User: What surface does this minibinder cover on its target, an NB-ARC domain-containing protein from Solanum?

Target: MGGLGKTTLARKLYISPNIASSFPTHAWICVSQEYNKMDLLKTIIKSIQGCTKETLDLLERMAERDLEIYHHDLLKERKYLVVVDDVWHREAWESLKRAFPDSKNGSRVIITT

Starting binder: RPNFIFVEIDKIFDFDDDGKERKARVYVYLVEDDDDDNLVYVEQEVEFDDEDDAFEFLSAHLQ

The predicted pose of the binder on its target:
Amino acid sequence: MGGLGKTTLARKLYISPNIASSFPTHAWICVSQEYNKMDLLKTIIKSIQGCTKETLDLLERMAERDLEIYHHDLLKERKYLVVVDDVWHREAWESLKRAFPDSKNGSRVIITT
Amino acid sequence: RPNFIFVEIDKIFDFDDDGKERKARVYVYLVEDDDDDNLVYVEQEVEFDDEDDAFEFLSAHLQ
Repeated sequence: MGGLGKTTLARKLYISPNIASSFPTHAWICVSQEYNKMDLLKTIIKSIQGCTKETLDLLERMAERDLEIYHHDLLKERKYLVVVDDVWHREAWESLKRAFPDSKNGSRVIITT
Repeated sequence: RPNFIFVEIDKIFDFDDDGKERKARVYVYLVEDDDDDNLVYVEQEVEFDDEDDAFEFLSAHLQ
């Protein structure tokens, strides 16, 4: 029950009907206290493609660069909204940004700290 | 018209003991193409008195 007096603006935006209808591809990811880029990217991919055995096996074989490319290509032709919640280190975006394509279609990333 | 918006929310509106919203500061970073097709990070620090103003501002910029 901690945080009953708190409202996250990002959550309110994410669940709003107008925003939800504008972004056919959407994911909300909570970052643990120890940021792990590969785990975060895998979680986003699973959220979009599902947790099939084929997907899980493929993701387990990827090095970091492979995973970045896969994630980028997955989102490349989609209009996406991804929320990365509770980011502990601002430089995390500098590490992540190569995995998020700018497809010039109105896709958005929201990061909360 | 921005093609990609990066939004960072540094502080979150919260409620006091009576359920009223408290002020917070929201940092919004907009990424725009310039006339030369270069990406330019435009930092926009915006302070809102209540959550509804912040919501309306961000809703407009996300869409």

Reply: It covers an exposed strand edge and the helices and loops on either side. The binder's first strand pairs with that edge, and its helix rests against a target helix. All structures here are modeled, so every effect on binding is a prediction, not a measurement. Each mutant is made from and compared with the reference, the best design so far.

User: What does R1Q do?

Reply: Predicted binding is about the same, so the reference stays. In the binder's opening loop, arginine has no steady partner, whereas glutamine hydrogen-bonds to target R108. Binder V7 meanwhile loses its packing against target I110.

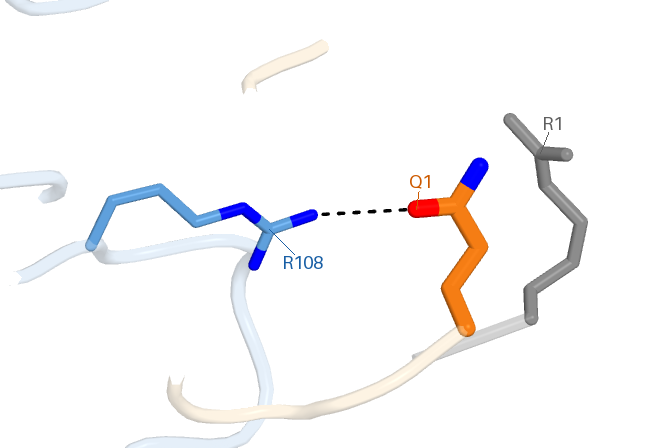
R1Q beside target R108, with the old side chain gray, the new one orange and target residues blue. Here and below, any dashes link polar atoms that lie close in one sampled model; a bond that most other predictions lack is treated as absent in the text.

User: And E8K/D33E?

Reply: Predicted affinity hardly moves, and neither replacement is kept. On the first strand, lysine gives up E8's salt bridge to target R90 but still meets target T113. In a binder loop, D33E removes both a salt bridge to target K104 and a like-charge approach to target D102, effects that may offset each other.

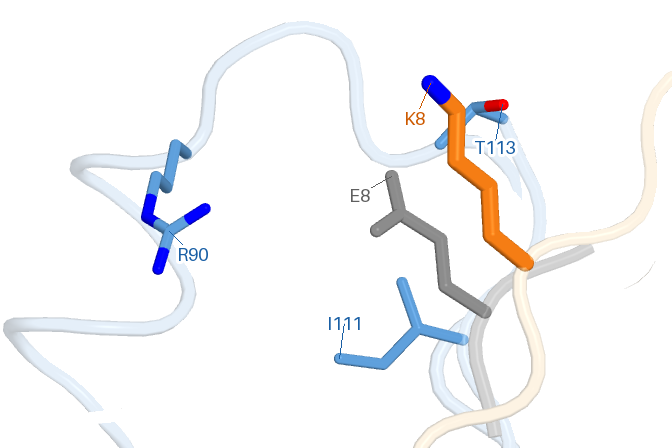
E8K with target R90, I111 and T113.

User: What about E32K?

Reply: Predicted binding is essentially unchanged, and the reference stands. This second-strand position makes no lasting target contact with either charge.

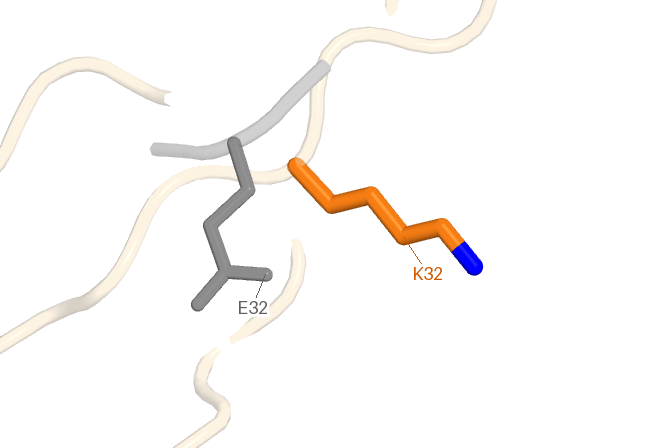
E32K, with the old binder laid onto the new pose and no target residue near enough to draw.

User: How does I12Q/F15Q fare?

Reply: It is predicted to bind about as tightly as the reference, which stays. Binder I12, on the first strand, only grazes target L9, and glutamine finds no steady partner there. Loop position 15 has none before or after.

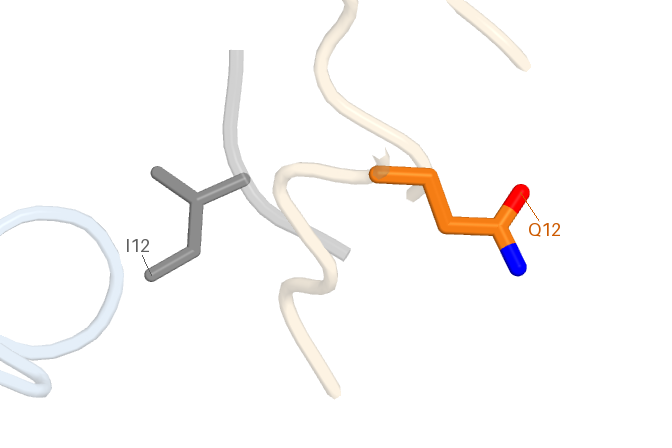
I12Q, with the old binder laid onto the new pose and no target residue within drawing range.

User: What happens with F6Y/A54D/L58M?

Reply: Predicted binding is weaker, and the mutant is dropped. In the reference, strand residue F6 lies against target W93 and I111. On the binder's helix, A54 brushes target L9 and L58 rests on target L9 and L13. Adding a hydroxyl and a charge near these nonpolar surfaces may be costly, but the mutant cannot be placed reliably, so the cause is uncertain.

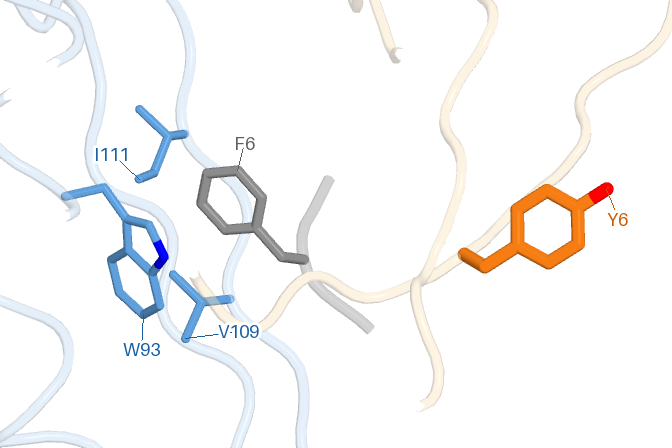
F6Y laid onto the earlier design's pose, with target W93, V109 and I111.

User: And N3H/V7F/F15P?

Reply: This mutant is predicted to bind more tightly and becomes the reference. Loop residue N3 touches only target K104. Histidine keeps that contact, hydrogen-bonds to target D102 and pairs its backbone with target G106. Binder F7, like valine, bonds to the backbone of target V109 and I111 and leans on I110, while binder P15 makes no steady contact. The new contacts point to H3, though no mutant isolates it.

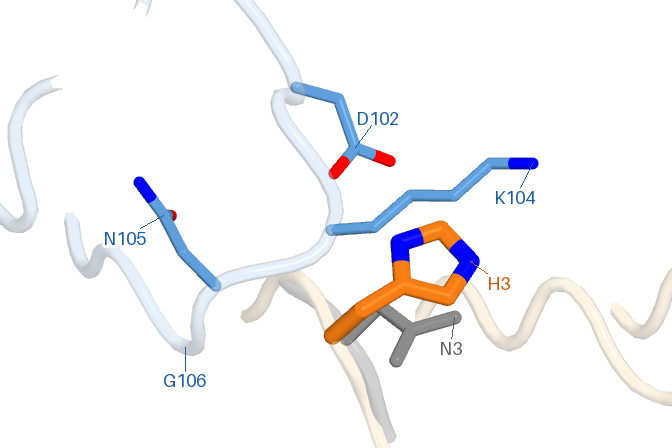
N3H with target D102, K104, N105 and G106.

User: What does K11E/E51V do?

Reply: Predicted affinity rises, and both replacements carry forward. Strand residue K11 lies against target K6, whereas glutamate only skims target L4, G5 and K6. On the binder's helix, E51 grazes target G5, T8 and L9, and valine only L9. Removing a positive charge beside a target lysine may help, but these light contacts settle little.

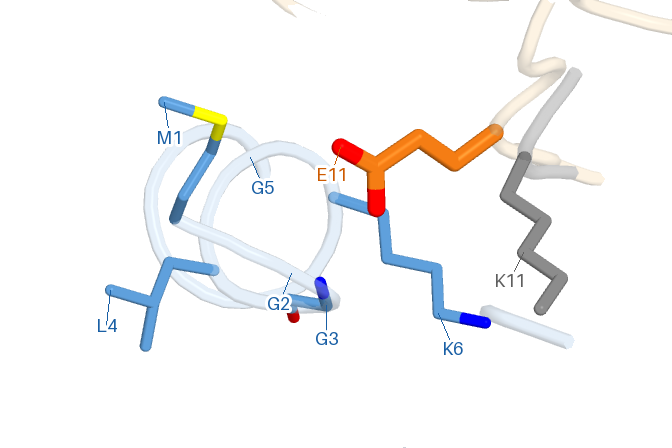
K11E beside the target stretch from M1 to K6.

User: What about F4N?

Reply: It is predicted to strengthen binding, giving a new reference. In the opening loop, phenylalanine contacts target Y80, W93, D102, S107 and V109. Asparagine stays against D102 and S107 and hydrogen-bonds to the backbone of target P101, N105, G106 and S107. A small amide, able to donate and accept hydrogen bonds, seems to suit this target loop better than a ring. Binder I9 also gains contact with target A10 and T112.

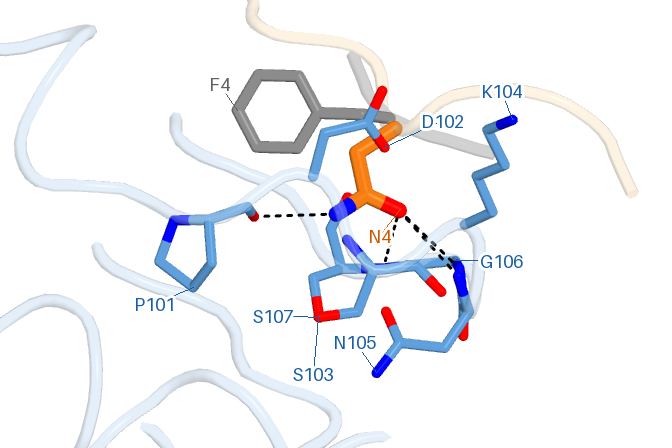
F4N with the target loop from P101 to S107.

User: How does R1K/I9L/Y29F compare?

Reply: Predicted binding is far weaker, so the reference stays. Binder K1 trades packing against target K104 for a backbone hydrogen bond. Leucine at strand position 9 keeps most of isoleucine's contacts but loses target K6, and on the second strand F29 loses tyrosine's contact with target W93. Lost packing may matter, though the replacements cannot be judged separately.

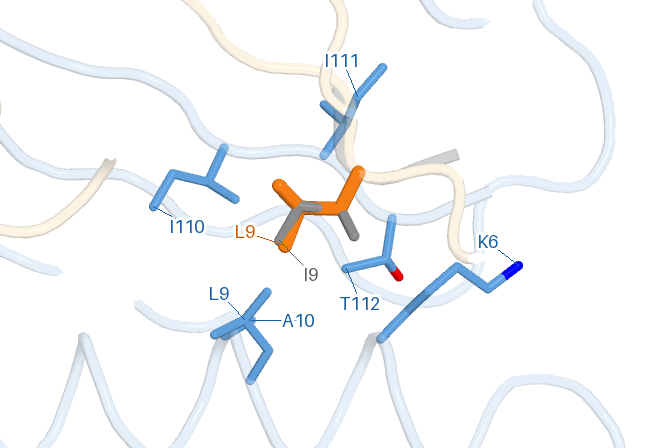
I9L with target K6, L9, A10 and I110 to T112.

User: And F7P/F55I?

Reply: Predicted affinity falls sharply, and the mutant, which has no dependable pose, is discarded. Binder F7 pairs with target V109 and I111, and proline lacks the backbone NH that such pairing uses, a plausible cause. The helix also loses the F55 ring that covers target L9, K12 and L13.

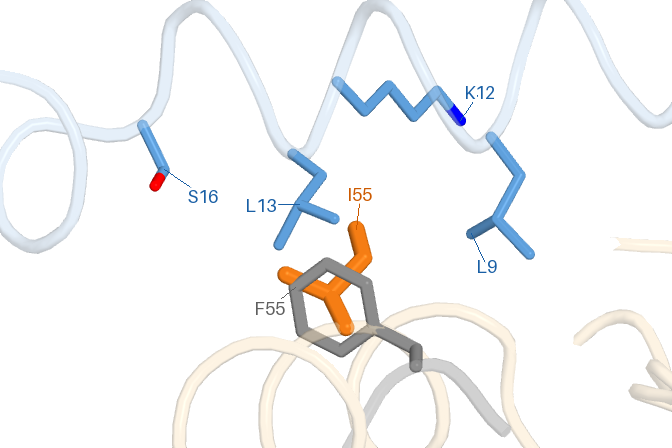
F55I with target L9, K12, L13 and S16.

User: What does H61Y change?

Reply: Predicted binding stays about level, and H61 remains. Both residues at this helix position hydrogen-bond to target R108 through their backbone. Tyrosine adds packing against that arginine without evident benefit.

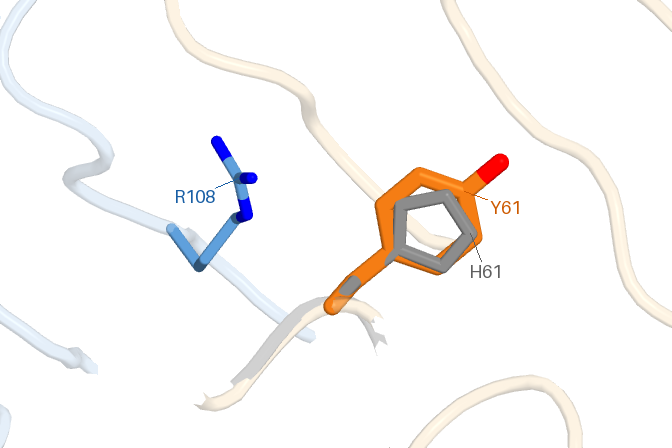
H61Y with target R108.

User: What about I9Q/E11W?

Reply: This mutant is predicted to bind much more weakly and is set aside. Binder I9 nestles among target K6, L9, A10, I110 and T112, while E11, further along the strand, just reaches target K6. Glutamine probably suits that largely nonpolar site poorly, but the mutant's placement is unreliable and the bulky tryptophan may contribute.

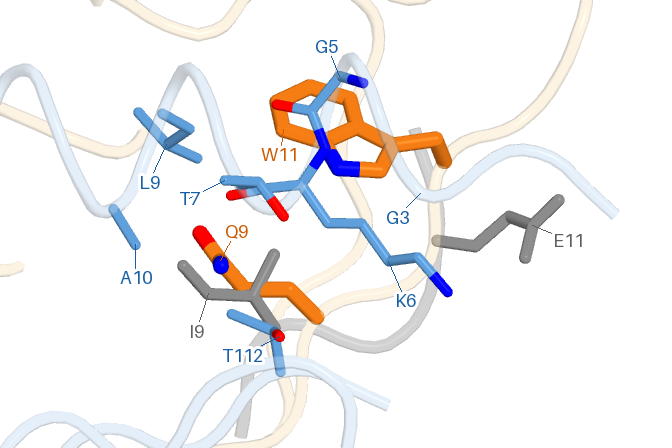
I9Q/E11W laid onto the earlier design's pose, near target G5, K6, L9, A10 and T112.

User: And P2I/S59A?

Reply: The pair is predicted to weaken binding greatly and is not kept. In the reference, loop residue P2 only brushes target K104, and helix residue S59 target L13. These contacts do not explain the loss, and the mutant has no trustworthy pose to inspect.

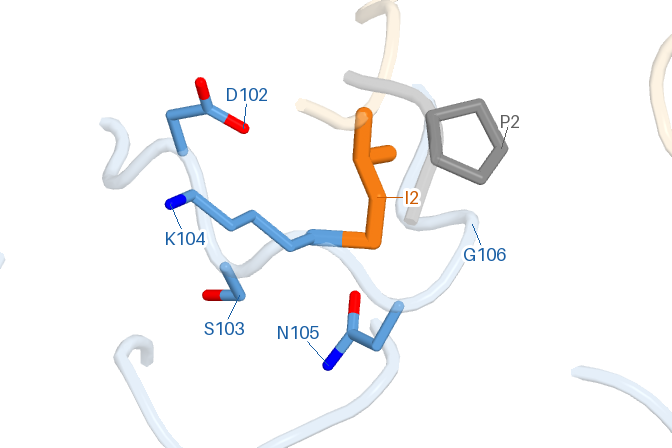
P2I with the target loop from D102 to G106.

User: How does D10A/L58I do?

Reply: Predicted binding is stronger, and this becomes the reference. Strand position 10 lightly touches target K6 and T113 with either side chain. On the helix, isoleucine keeps leucine's contact with target L13 but loses target L9. Binder N4 gains a hydrogen bond to target Y80 and loses those to G106 and S107. None of this clearly explains the gain.

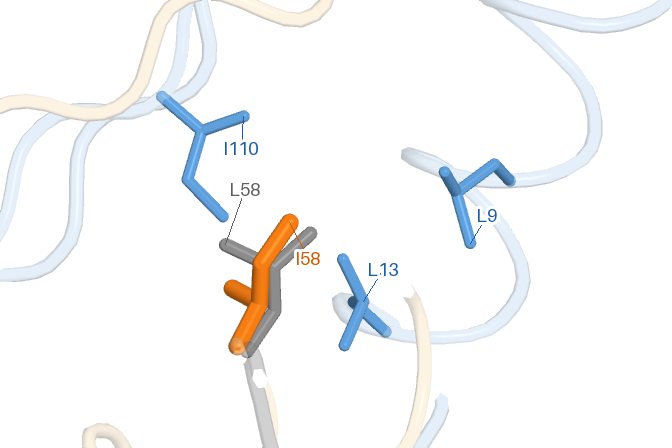
L58I with target L9, L13 and I110.

User: What happens with I5F/V40N?

Reply: Predicted affinity falls steeply, so neither is adopted. On the first strand, F5 keeps isoleucine's contacts with target R108 and V109 and adds a backbone bond to target S107. Third-strand position 40 has no steady target contact either way. Elsewhere, binder H3 and F7 lose packing against target D102 and I110 respectively, and binder N4 swaps target Y80 for the loop backbone. The ring may shift the strand, or asparagine may unsettle the binder's fold.

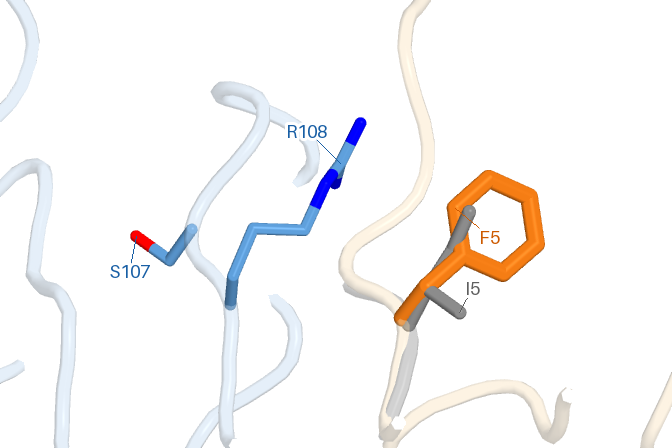
I5F with target S107 and R108.

User: And P2K/H3R?

Reply: Predicted affinity is little changed, and the reference holds. Lysine preserves proline's backbone bonds to target N105 and G106. Arginine replaces histidine's hydrogen bond to target D102 with a salt bridge, but brings positive charge near target K104, which may cancel the benefit.

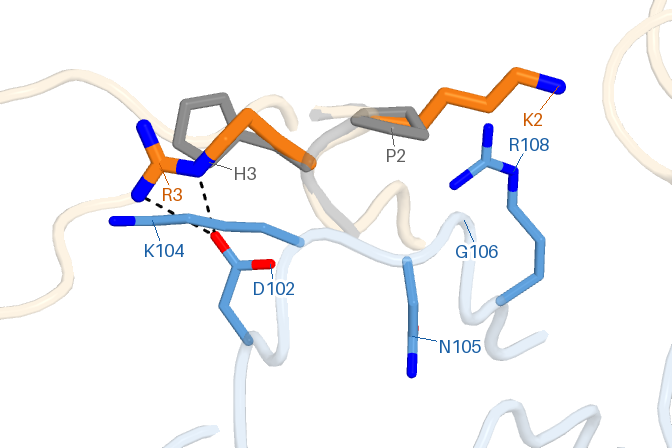
P2K/H3R with target D102, K104, N105, G106 and R108.

User: What about R1K/R22K/F55L?

Reply: The mutant is predicted to bind about equally well and is not carried forward. In the binder's loops, K1 settles against target K104 and K22 loses arginine's faint contact with target G5. Helix residue L55 covers target L9, K12 and L13 as phenylalanine does, suggesting that a ring is not essential.

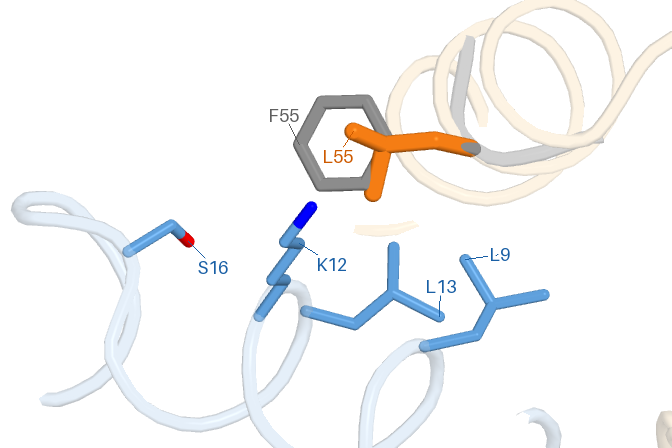
F55L with target L9, K12, L13 and S16.

User: What does I12D do?

Reply: Predicted binding is much weaker, so I12 stays. In this reference, that strand residue rests on target G5 and K6. Aspartate instead hydrogen-bonds to the backbone of target G3, and distant binder P2 loses its backbone bonds to target N105 and G106. Since glutamine is tolerated in an earlier mutant, the cost may come from the charge, or from losing packing that the starting design lacks.

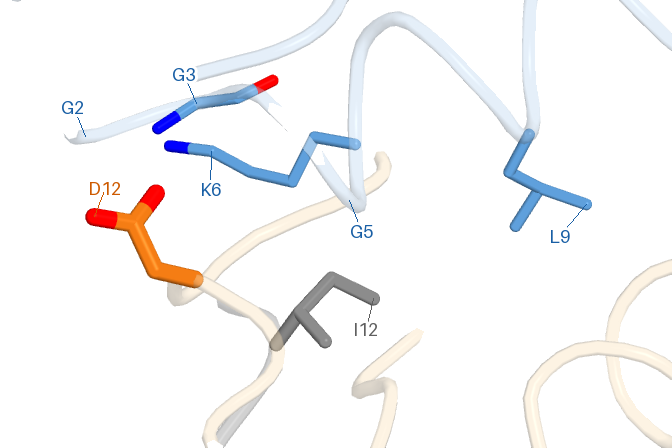
I12D with target G2, G3, G5, K6 and L9.

User: And N4D/E11V?

Reply: Predicted affinity falls a long way, and the reference is retained. Binder N4 hydrogen-bonds to target Y80, P101 and D102, whereas aspartate has no steady contact. The binder adopts a different pose, with position 11 leaving target K6 to meet target W93 and V109. Aspartate lacks the amide donor and may be repelled by target D102, though valine could also drive the shift.

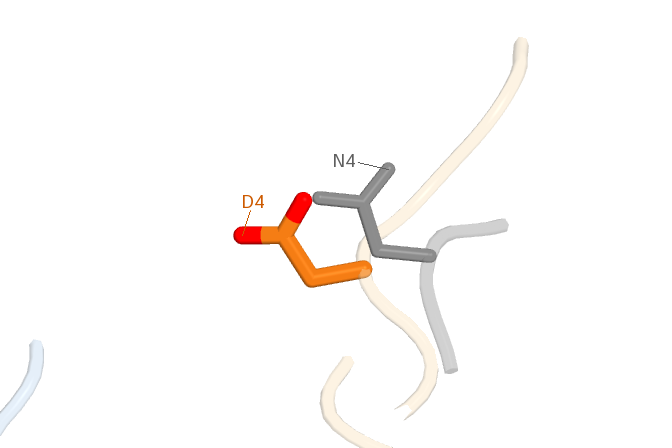
N4D, with the old binder laid onto the new pose and no target residue close enough to show.

User: Which design is best overall?

Reply: The one carrying N3H/F4N/V7F/D10A/K11E/F15P/E51V/L58I, which has a confidently modeled interface and is predicted to bind far more tightly than the start.

Final binder: RPHNIFFEIAEIFDPDDDGKERKARVYVYLVEDDDDDNLVYVEQEVEFDDVDDAFEFISAHLQ

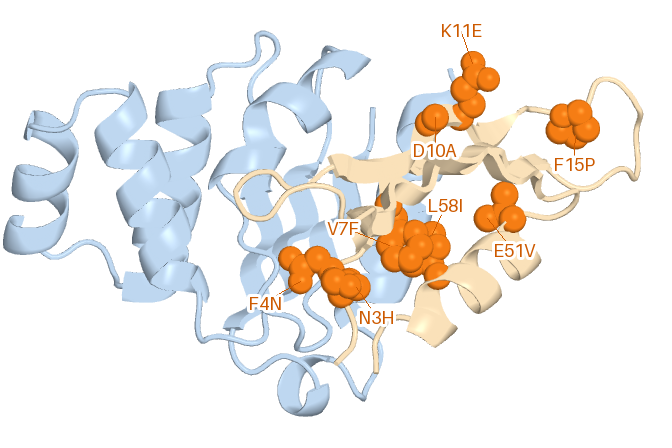
The final complex, with the target pale blue, the binder pale orange and side chains that differ from the start as orange spheres.

User: What does this target want from a binder?

Reply: The predictions favor a strand whose positions 5, 7 and 9 pair with the backbone of target V109, I111 and T113. Its nonpolar side chains supply the packing: F6 against target W93, F7 against target I110, I9 between the target's helix and strand, and I12 over target G5 and K6.

In the opening loop they favor polar partners for the target loop around D102, especially asparagine at binder position 4, with histidine or arginine at 3. On the binder's helix and tail, they favor nonpolar side chains at 51, 55, 58 and 62 along target L9, L13 and I19.

They disfavor aspartate at binder position 12. Less certainly, because these come with other replacements, they disfavor aspartate at 4, phenylalanine at 5, proline at 7, and leucine or glutamine at 9.